# Reading the interface of a minibinder for an AMMECR1 domain-containing protein

The target, a bilaterian AMMECR1 domain-containing protein: MATGCCGVKRQKVSAPSDRNDRSDRCEKGDRCSHPNHDHRPSTSSGCGDPQRALQPKMNGYHHAYSGGGHGHNSHSGHQNNSNHRIVCAEMCFFCFDVLYRHFHMLNGEPPRVPTFTDAPFPLFVTWKIGKDKRLRGCIGTFTALNLHDGLREYAISSAFKDSRFPPVNKEEISRMSCSVSLLRHFEEARDYEDWEVGVHGIRIEFYNEKGQKKTATYLPEVASEQNWNKEQTIDSLLRKGGYKTPITNDFRKTIRVTRYQSEKISVHFSDYADHFRQNGRV

The starting minibinder, 90 residues long: RQATVHIPAGDLTFTFTASDTGLEIVVARGDRDPFLALEWPYIRGSPEVPEVLDDATEFAADIAMDDAPPEERRDFARDLRRELEDLVRQ

Here is the predicted structure of the unmutated complex.
């Protein structure tokens, strides 16, 4: 039975064989593990609630995606339209600069003001290292944070405070990549099925048997990686949120579901170094 | 005003963030990206805060110590509960 207790348990899995390269046997309750985290260069998609009160007018807007996709060319990626991609390579360059200043203690230099928006979003900063892009640190929050302070804080946290790893040292930086994930496009779903597996993360709000309000969130990749349908995903998330009574269709229709999407951009140190060298010539 | 602590447990890492209005947990497994978050609203200093900390502790123990002997689970929960009390005091 899929306990759904962290998306690692699979209930009816046609588990593939364990090639030697599975660094981890199916972590118990493991979702269908394809080759380690490196095979998905852009998995992470934070989640979390941008607090509708923080950006109420962003919900419900209609738009067409026209995001650029040139992470390398982020300076020109000022995406000032709330319906277009907001992530840009300058965000990753900013995170690299934060590490540089940390290692070099540059208190006397006035900080460069970022040109990207300071609007609040839930965010995750990810560091990866080596040609195989092994995870080196990933910390974030589902609480919407103004980007300039938020990315600075989480660049540091992801590099030095992720307890899964030793703090990043100065010699590793040249082999690292930075990814910034922002959670966007929060929309109230009409019901518990009004979202798309593989596209949306979901946040649920419900009242438990004691009348306490509970909130739980899955990232967009979870349902598809577990091969769950919408009902299975909702039920798993209800259990994670502490709902202990048998789950009925009538109850599922009462929960409040918010669907959202993630935007991610990744930059390797070499791109950051090239950007600095070119701007330094000016 | 918020405070954060990272708690490892087996192959999981919990990142707890406490603010004036609630507690957030973000959960990651192994060397993978985070996959799950939970939130408990409260008002700092209100009578509901202890129950929120109990719930968050039980949640973390349930998924991190599911296969552990009851004594290890109890020790984990006690230590975590204390960490969360310290966290919300910041």
């Amino acid at each position: 039975m899929a306990t759904g207790c962290c998306g690692v348990k699979r209930q009816k899995v046609s588990a593939p064989s364990d090639r030697n390269d599975r660094s981890d046997r199916c972590e118990k309750g493991d979702r269908c593990s394809h080759p380690n985290h490196d095979h998905r260069p852009s998995t992470s998609s934070g989640c979390g609630d941008p607090q509708r009160a923080l950006q109420p007018k962003m919900n419900g807007y209609h738009h067409a995606y026209s995001g650029g996709g040139h992470g390398h060319n982020s300076h020109s990626g000022h995406q000032n339209n709330s319906n277009h991609r907001i992530v840009c390579a300058e965000m990753c360059f900013f995170c690299f600069d934060v590490l540089y200043r940390h290692f070099h203690m540059l208190n006397g230099e006035p900080p460069r003001v970022p040109t990207f928006t300071d609007a609040p979003f839930p965010l995750f900063v990810t560091w990866k290292i080596g040609k195989d892009k092994r995870l080196r640190g990933c910390i974030g929050t589902f609480t919407a944070l103004n980007l300039h302070d938020g990315l600075r804080e989480y660049a540091i946290s992801s590099a030095f405070k992720d307890s899964r790893f030793p703090p990043v040292n100065k010699e590793e930086i040249s082999r690292m990549s930075c990814s910034v994930s922002l959670l966007r496009h929060f929309e109230e779903a009409r019901d518990y099925e009004d979202w798309e597996v593989g596209v949306h993360g979901i946040r649920i709000e419900f009242y438990n048997e004691k009348g306490q309000k509970k909130t739980a969130t899955y990232l967009p990749e979870v349902a598809s990686e577990q091969n769950w349908n919408k009902e299975q995903t909702i039920d798993s998330l209800l259990r994670k949120g502490g709902y202990k009574t048998p789950i009925t269709n009538d109850f599922r229709k009462t929960i409040r579901v918010t669907r959202y999407q993630s935007e991610k951009i990744s930059v390797h140190f070499s791109d950051y170094a090239d950007h600095f060298r070119q701007n330094g010539r000016v | 005003r918020q405070a954060t602590v990272h708690i490892p447990a087996g192959d999981l890492t919990f990142t707890f963030t406490a603010s004036d209005t609630g507690l957030e947990i973000v959960v990651a497994r192994g060397d993978r990206d985070p996959f799950l978050a939970l939130e408990w609203p409260y008002i700092r200093g209100s009578p509901e805060v202890p129950e929120v900390l109990d719930d968050a502790t039980e949640f973390a123990a349930d998924i991190a110590m599911d296969d552990a002997p009851p004594e290890e689970r109890r020790d984990f929960a006690r230590d975590l509960r204390r960490e969360l009390e310290d966290l919300v005091r910041q």

All structures and binding effects described here are computed rather than measured.

At the site, binder strand 4 pairs with a target strand: F35, A37 and E39 make backbone hydrogen bonds with target L219, T217 and T215, respectively. Binder strand 3 lies against target F124, T141 and F142, and the loop joining the two binder strands meets target L135, C138 and R164. From binder helix 1, D55 forms a salt bridge with target K214.

## The paired strand and the loop before it

Binder A37, in strand 4, rests against target F142. Should we expect A37M to boost binding? No, expect a steep decline from the starting design. Methionine keeps the backbone pairing and touches target F142 and T217, but the binder shifts and its R29 leaves target V8. The longer side chain probably needs more room than this spot offers.

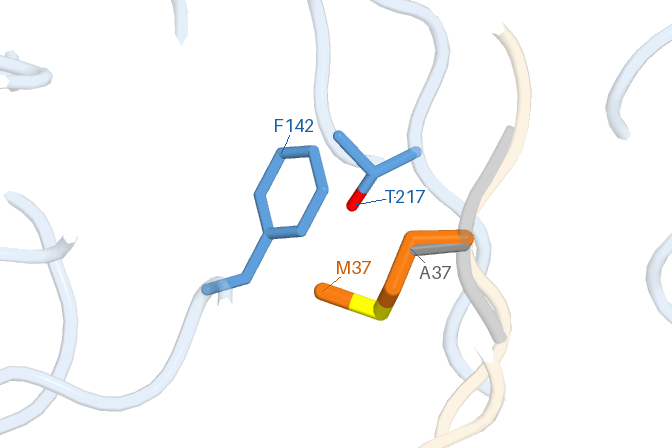
A37M beside target F142 and T217, with the old side chain in gray, the new one in orange and target residues in blue. Here and below, any dashes link polar atoms that lie close in one sampled model; the text goes by what most predictions agree on, which may be fewer bonds.

In the binder's loop, R32 hydrogen-bonds through its backbone to target R164. Does R32S leave binding unchanged? No, predicted binding rises sharply, and this becomes the best design so far. Serine keeps that bond, adds one to the backbone of target C5 and lies against target C6. As the binder resettles, its A28 meets target R164, while its H6 and R29 lose contacts. A small polar side chain may suit this version of the loop.

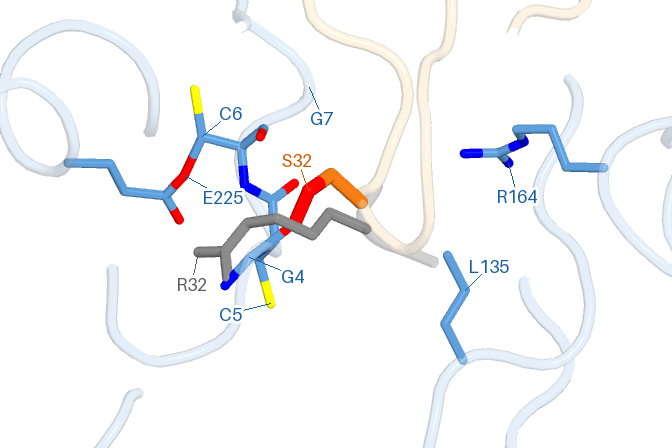
R32S with target C5, C6, L135 and R164.

## Strand 4 and its surroundings

Binder E39 forms a salt bridge with target R203, and E24 in strand 3 hydrogen-bonds to target T141, F142 and T143. The backbone of L12 in strand 2 bonds to target S163, while F59 in helix 1 grazes target K240. Would L12D+E24R+E39K+F59A make a poorer binder? Yes, a much poorer one is predicted. The binder cannot be placed reliably, so its new contacts are unknown. Lysine facing target R203 could turn attraction into repulsion, although any of the four mutations may contribute.

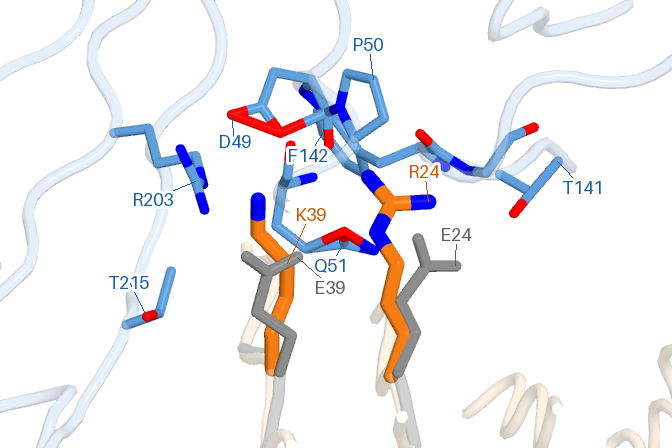
E39K and E24R laid onto the earlier design's pose, near target T141, F142, T143 and R203.

Binder L36 sits against target Y218 and K240. D33 in the loop and F59 make only glancing contacts, and S19 in strand 2 has no lasting partner. How does S19Y+D33M+L36Q+F59R affect binding? Very unfavourably, by prediction. Y19 gains hydrogen bonds to target T141 and T143, M33 meets target T126 and C138, and Q36 keeps the leucine's partners. However, R59 brings positive charge near target K244. That repulsion, or a polar amide replacing leucine, may outweigh the added contacts.

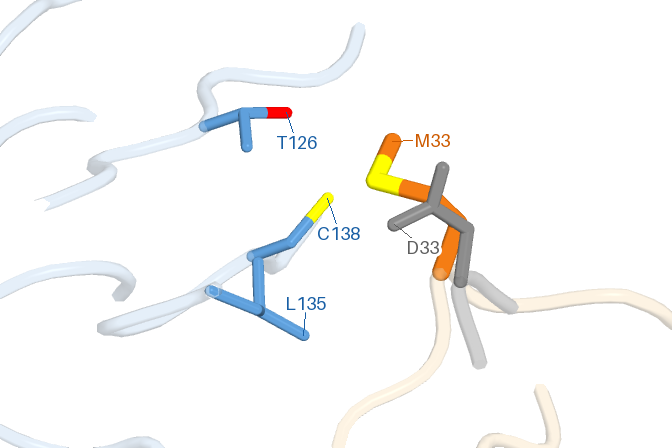
D33M near target T126, L135 and C138, with the old binder laid onto the new pose.

Would A37E, replacing the binder alanine beside target F142, outcompete the best design so far? No, it is predicted to lose badly, and no dependable bound arrangement emerges. Glutamate adds both bulk and charge next to an aromatic ring. Together with the methionine result, this suggests that the position needs a small side chain.

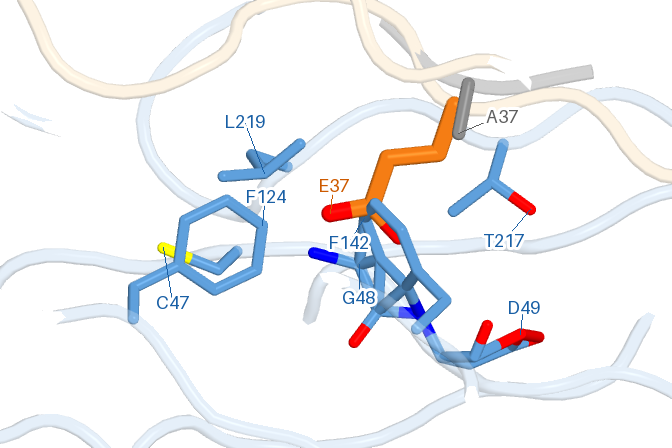
A37E laid onto the earlier design's pose, among target F124, F142, T217 and L219.

Besides pairing with target R203, binder E39 leans on target T215. Is E39I likely to strengthen binding? No, expect a large drop, with the binder's placement left uncertain. Isoleucine generally suits strands, but it cannot form a salt bridge. Because this mutation comes alone, it points to glutamate, and probably its charge, as important here.

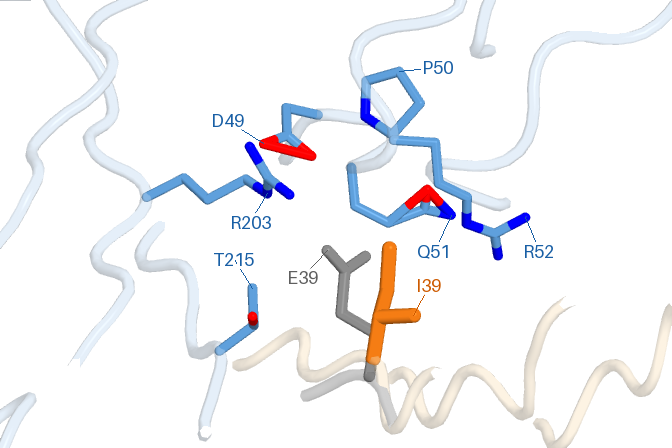
E39I laid onto the earlier design's pose, near target R203 and T215.

## The loop between strands 3 and 4

Binder T4 in strand 1 brushes target E153 and Y154, while A28 in strand 3 and the loop's D31 and D33 skim the patch around target L135, C138 and R164. Does T4I+A28I+D31E+D33N leave binding as it is? No, modelled binding falls steeply. The binder adopts a different pose, in which both isoleucines touch only lightly and neither E31 nor N33 holds a contact. These contacts do not explain so large a loss.

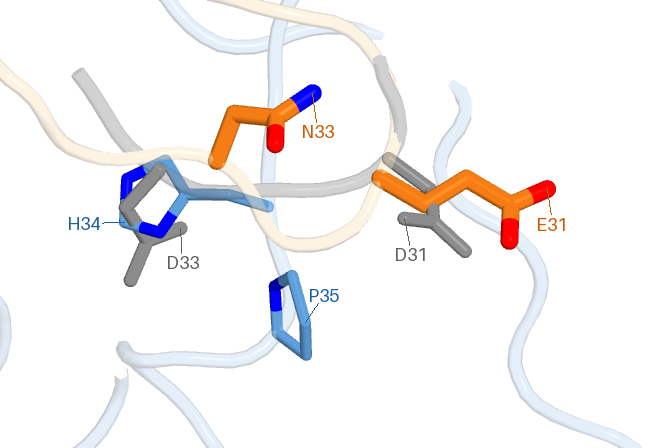
D33N and D31E with target H34 and P35, the old binder laid onto the new pose.

Binder S32 contacts target C5, C6 and R164. Suppose S32L were present: would binding be poorer? Yes, it is predicted to be. Leucine keeps only the backbone bond to target R164. It has no hydroxyl to offer, and the lost contacts with target C5 and C6 may account for the decline in this setting.

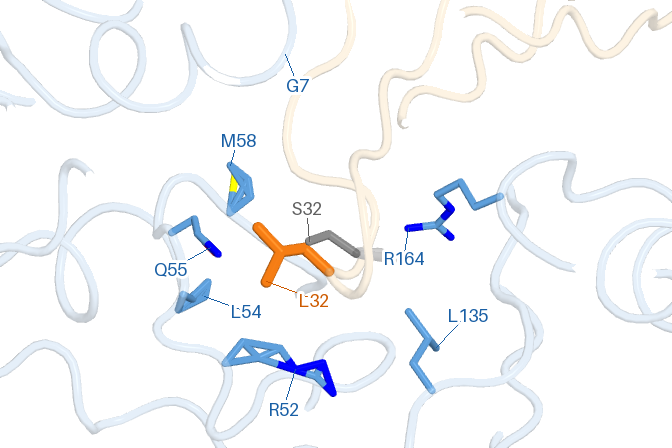
S32L with target G7, L135 and R164.

Binder D33 hovers near several target residues, including T126, L135 and C138. What effect does D33L have? A favourable one: predicted binding improves, and D33L joins R32S in the best design so far. Leucine settles against target T43, L135 and C138. This largely nonpolar patch probably prefers a hydrocarbon side chain to a carboxylate, which is costly to remove from water.

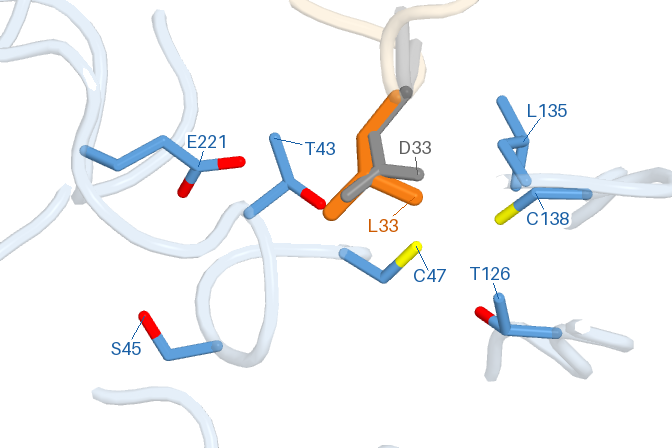
D33L with target T43, T126, L135 and C138.

Binder L33 now occupies that patch, V26 in strand 3 touches target F124, F35 pairs with target L219, and E39 bridges to target R203. Would V26I+L33G+F35I+E39G beat the best design so far? No, it is expected to fall far behind. I26 moves to target T141 and F142, G33 gives up the leucine's packing, and I35 loses the backbone pairing. G39 still bonds to target T215 but has no salt bridge. That loss echoes E39I, though two flexible glycines could also loosen the binder.

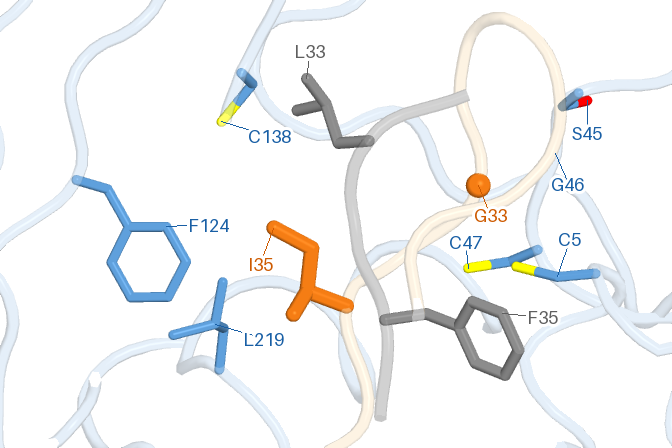
F35I and L33G with target C47, F124, C138 and L219.

## The binder's N-terminal end and the loop

Binder Q2 grazes target T143 and L145, H6 in strand 1 lies against target K161, and F59 brushes target K240. S32 by now holds only its backbone bond to target R164. Should we expect Q2R+H6Q+S32R+F59I to boost binding? Yes, a gain is predicted, and all four mutations are carried forward with D33L.

R2 hydrogen-bonds to target T141 and Y154, Q6 to target S163, and the restored R32 to the backbone of target R22. I59 remains peripheral, while binder D62 gains a salt bridge with target K244. The new polar contacts plausibly outweigh the few lost elsewhere, but no single mutation can take the credit.

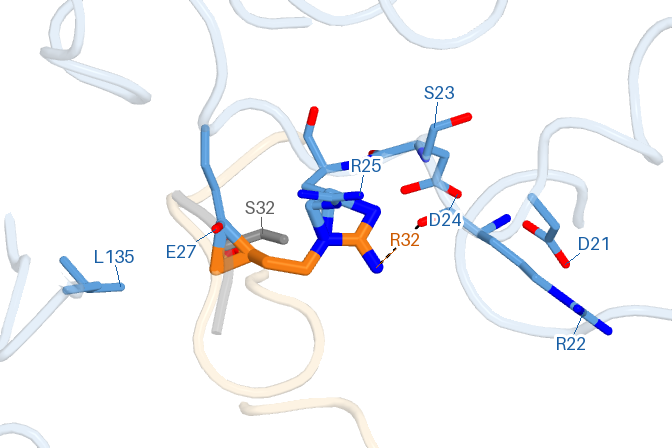
S32R with target D21, R22, S23, D24 and E27.

Binder L33 now touches target S33, H34, L135 and C138. Does L33P leave binding unchanged? Yes, computed binding is about the same, and leucine stays. Proline only skims target S23, L135 and C138. The earlier benefit of D33L may therefore owe more to removing aspartate than to leucine's close packing.

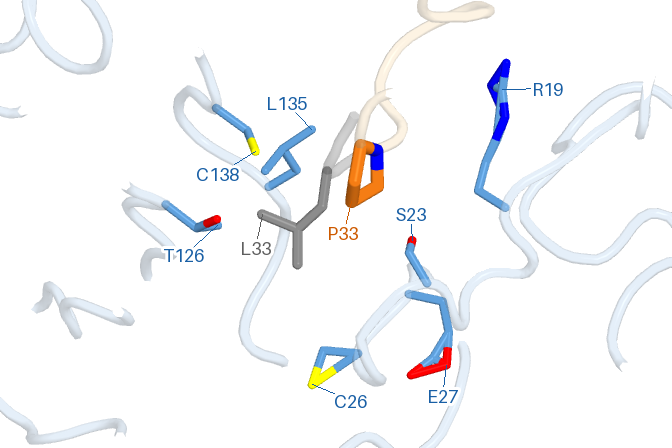
L33P with target S23, T126, L135 and C138.

Binder Q6 bonds to target S163, R32 to target R22 and R164, and F35 to target L219, while L33 covers target L135 and C138. With Q6T+R32E+L33P+F35I, would this be a poorer binder? Yes, according to the prediction. T6 still bonds to target S163, and I35 keeps its pairing while meeting target Q51 and V222. E32 loses target R22, and P33 has no lasting contact. Proline is tolerated alone, so the cost probably comes from the other mutations or their combination.

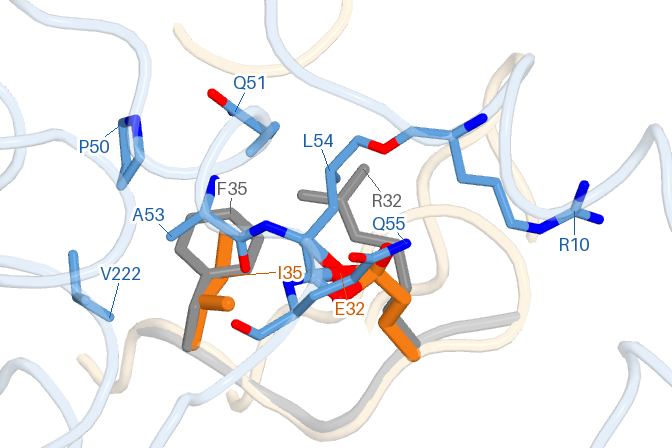
R32E and F35I near target R10, Q51 and V222, with the old binder laid onto the new pose.

## Along strand 4 and back to the loop

On binder strand 4, L36 rests on target Y218 and K240, and L38 on target A216. In the loop, R32 reaches target R22 and R164, and L33 the patch around target C138. How does R32K+L33H+L36H+L38W affect binding? Predicted binding suffers greatly. K32 loses target R22, and H33 retains only target C138. H36 adds target L237 and W38 adds target K240, so extra contact is no guarantee of a better fit. Polar histidines or the bulky tryptophan may sit poorly where the leucines were.

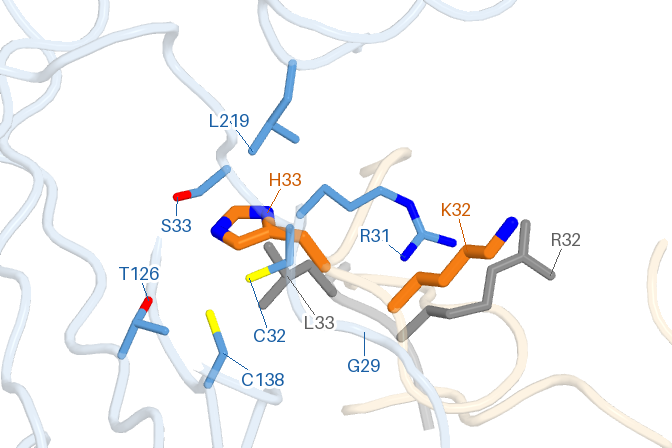
L33H and R32K with target C32, S33, T126 and C138.

Binder E24 bonds to target T141 and F142, L36 lies on target Y218 and K240, and E39 pairs with target R203. D66, in another loop, grazes target R10 and Q11. Would E24F+L36S+E39Q+D66Y outcompete the best design so far? No, it is predicted to lose by a wide margin, and its position on the target is unresolved. Removing hydrogen-bond acceptors, a nonpolar contact and a charge pair together probably costs too much, though their shares cannot be separated.

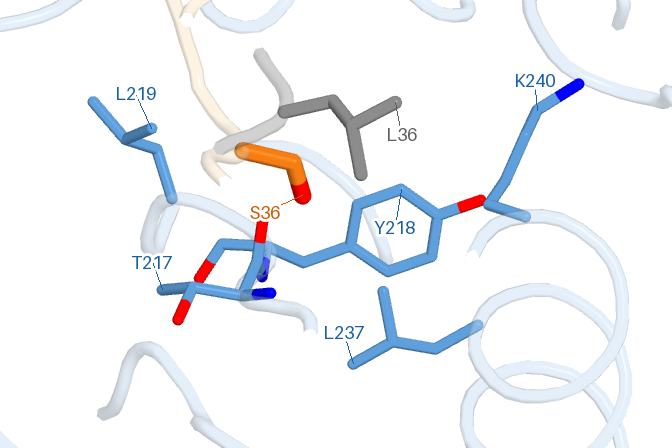
L36S laid onto the earlier design's pose, near target Y218, L237 and K240.

Binder R32 hydrogen-bonds to target R22 and R164. Should reversing its charge with R32E improve binding? No, expect little change, so arginine stays. Glutamate loses target R22 but keeps the backbone bond to target R164, as every residue tried here does. The side chain's influence seems to depend on the surrounding design.

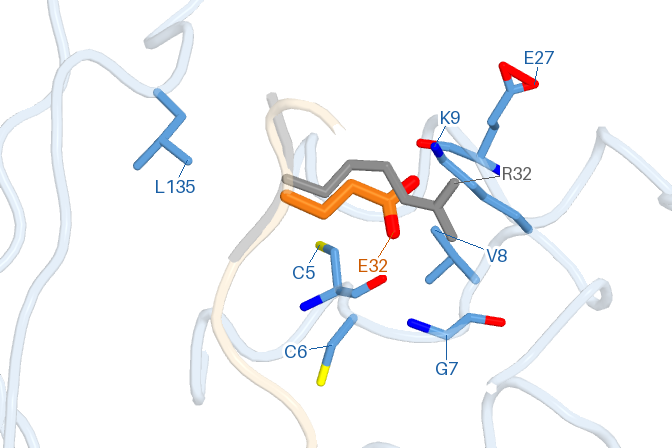
R32E with target C5, C6, K9, E27 and L135.

Binder F35 pairs through its backbone with target L219. Does F35Y leave binding unchanged? Yes, the two designs are predicted to be about even, and phenylalanine stays. Tyrosine keeps the pairing and adds contact with target Y218, while binder R2 loses its bond to target T141. These changes may offset each other, or both may matter little.

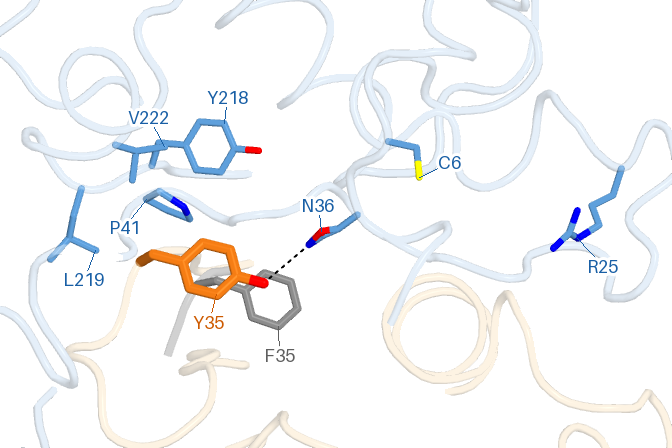
F35Y with target Y218, L219 and V222.

## The whole interface

The best design overall differs from the start by Q2R+H6Q+D33L+F59I, with position 32 back at arginine. It is predicted to bind far better than the starting design, and its interface is modelled with confidence.

Its sequence: RRATVQIPAGDLTFTFTASDTGLEIVVARGDRLPFLALEWPYIRGSPEVPEVLDDATEIAADIAMDDAPPEERRDFARDLRRELEDLVRQ

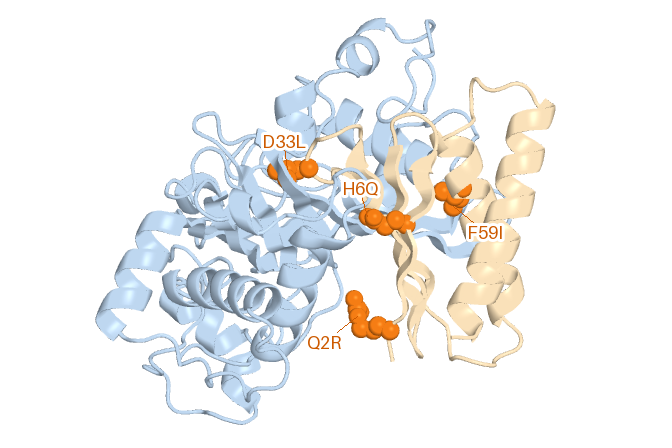
The final complex, with the target in pale blue, the binder in pale orange and side chains that differ from the start as orange spheres.

The predictions favour a binder whose strand 4 pairs with the target backbone along T215 to L219. On that strand, they favour a small alanine at 37 against target F142 and glutamate at 39 facing target R203, both supported by single mutations. Either phenylalanine or tyrosine serves at 35. Leucines at 36 and 38 and glutamate at 24 also look worth keeping, although they are only ever changed alongside other residues.

In the binder's loop, position 33 does better with nonpolar leucine than with aspartate, and proline can stand in. Position 32 supplies a backbone bond to target R164, with a side-chain preference that varies by context. Arginine at 2 and glutamine at 6 add hydrogen bonds as part of a favourable group, and acidic D55, E58 and D62 on helix 1 complement target K214 and K244.

The predictions argue against bulk at binder position 37 and against giving up the glutamate at 39. More tentatively, they also discourage polar replacements at 36 and positive charge beside target K244.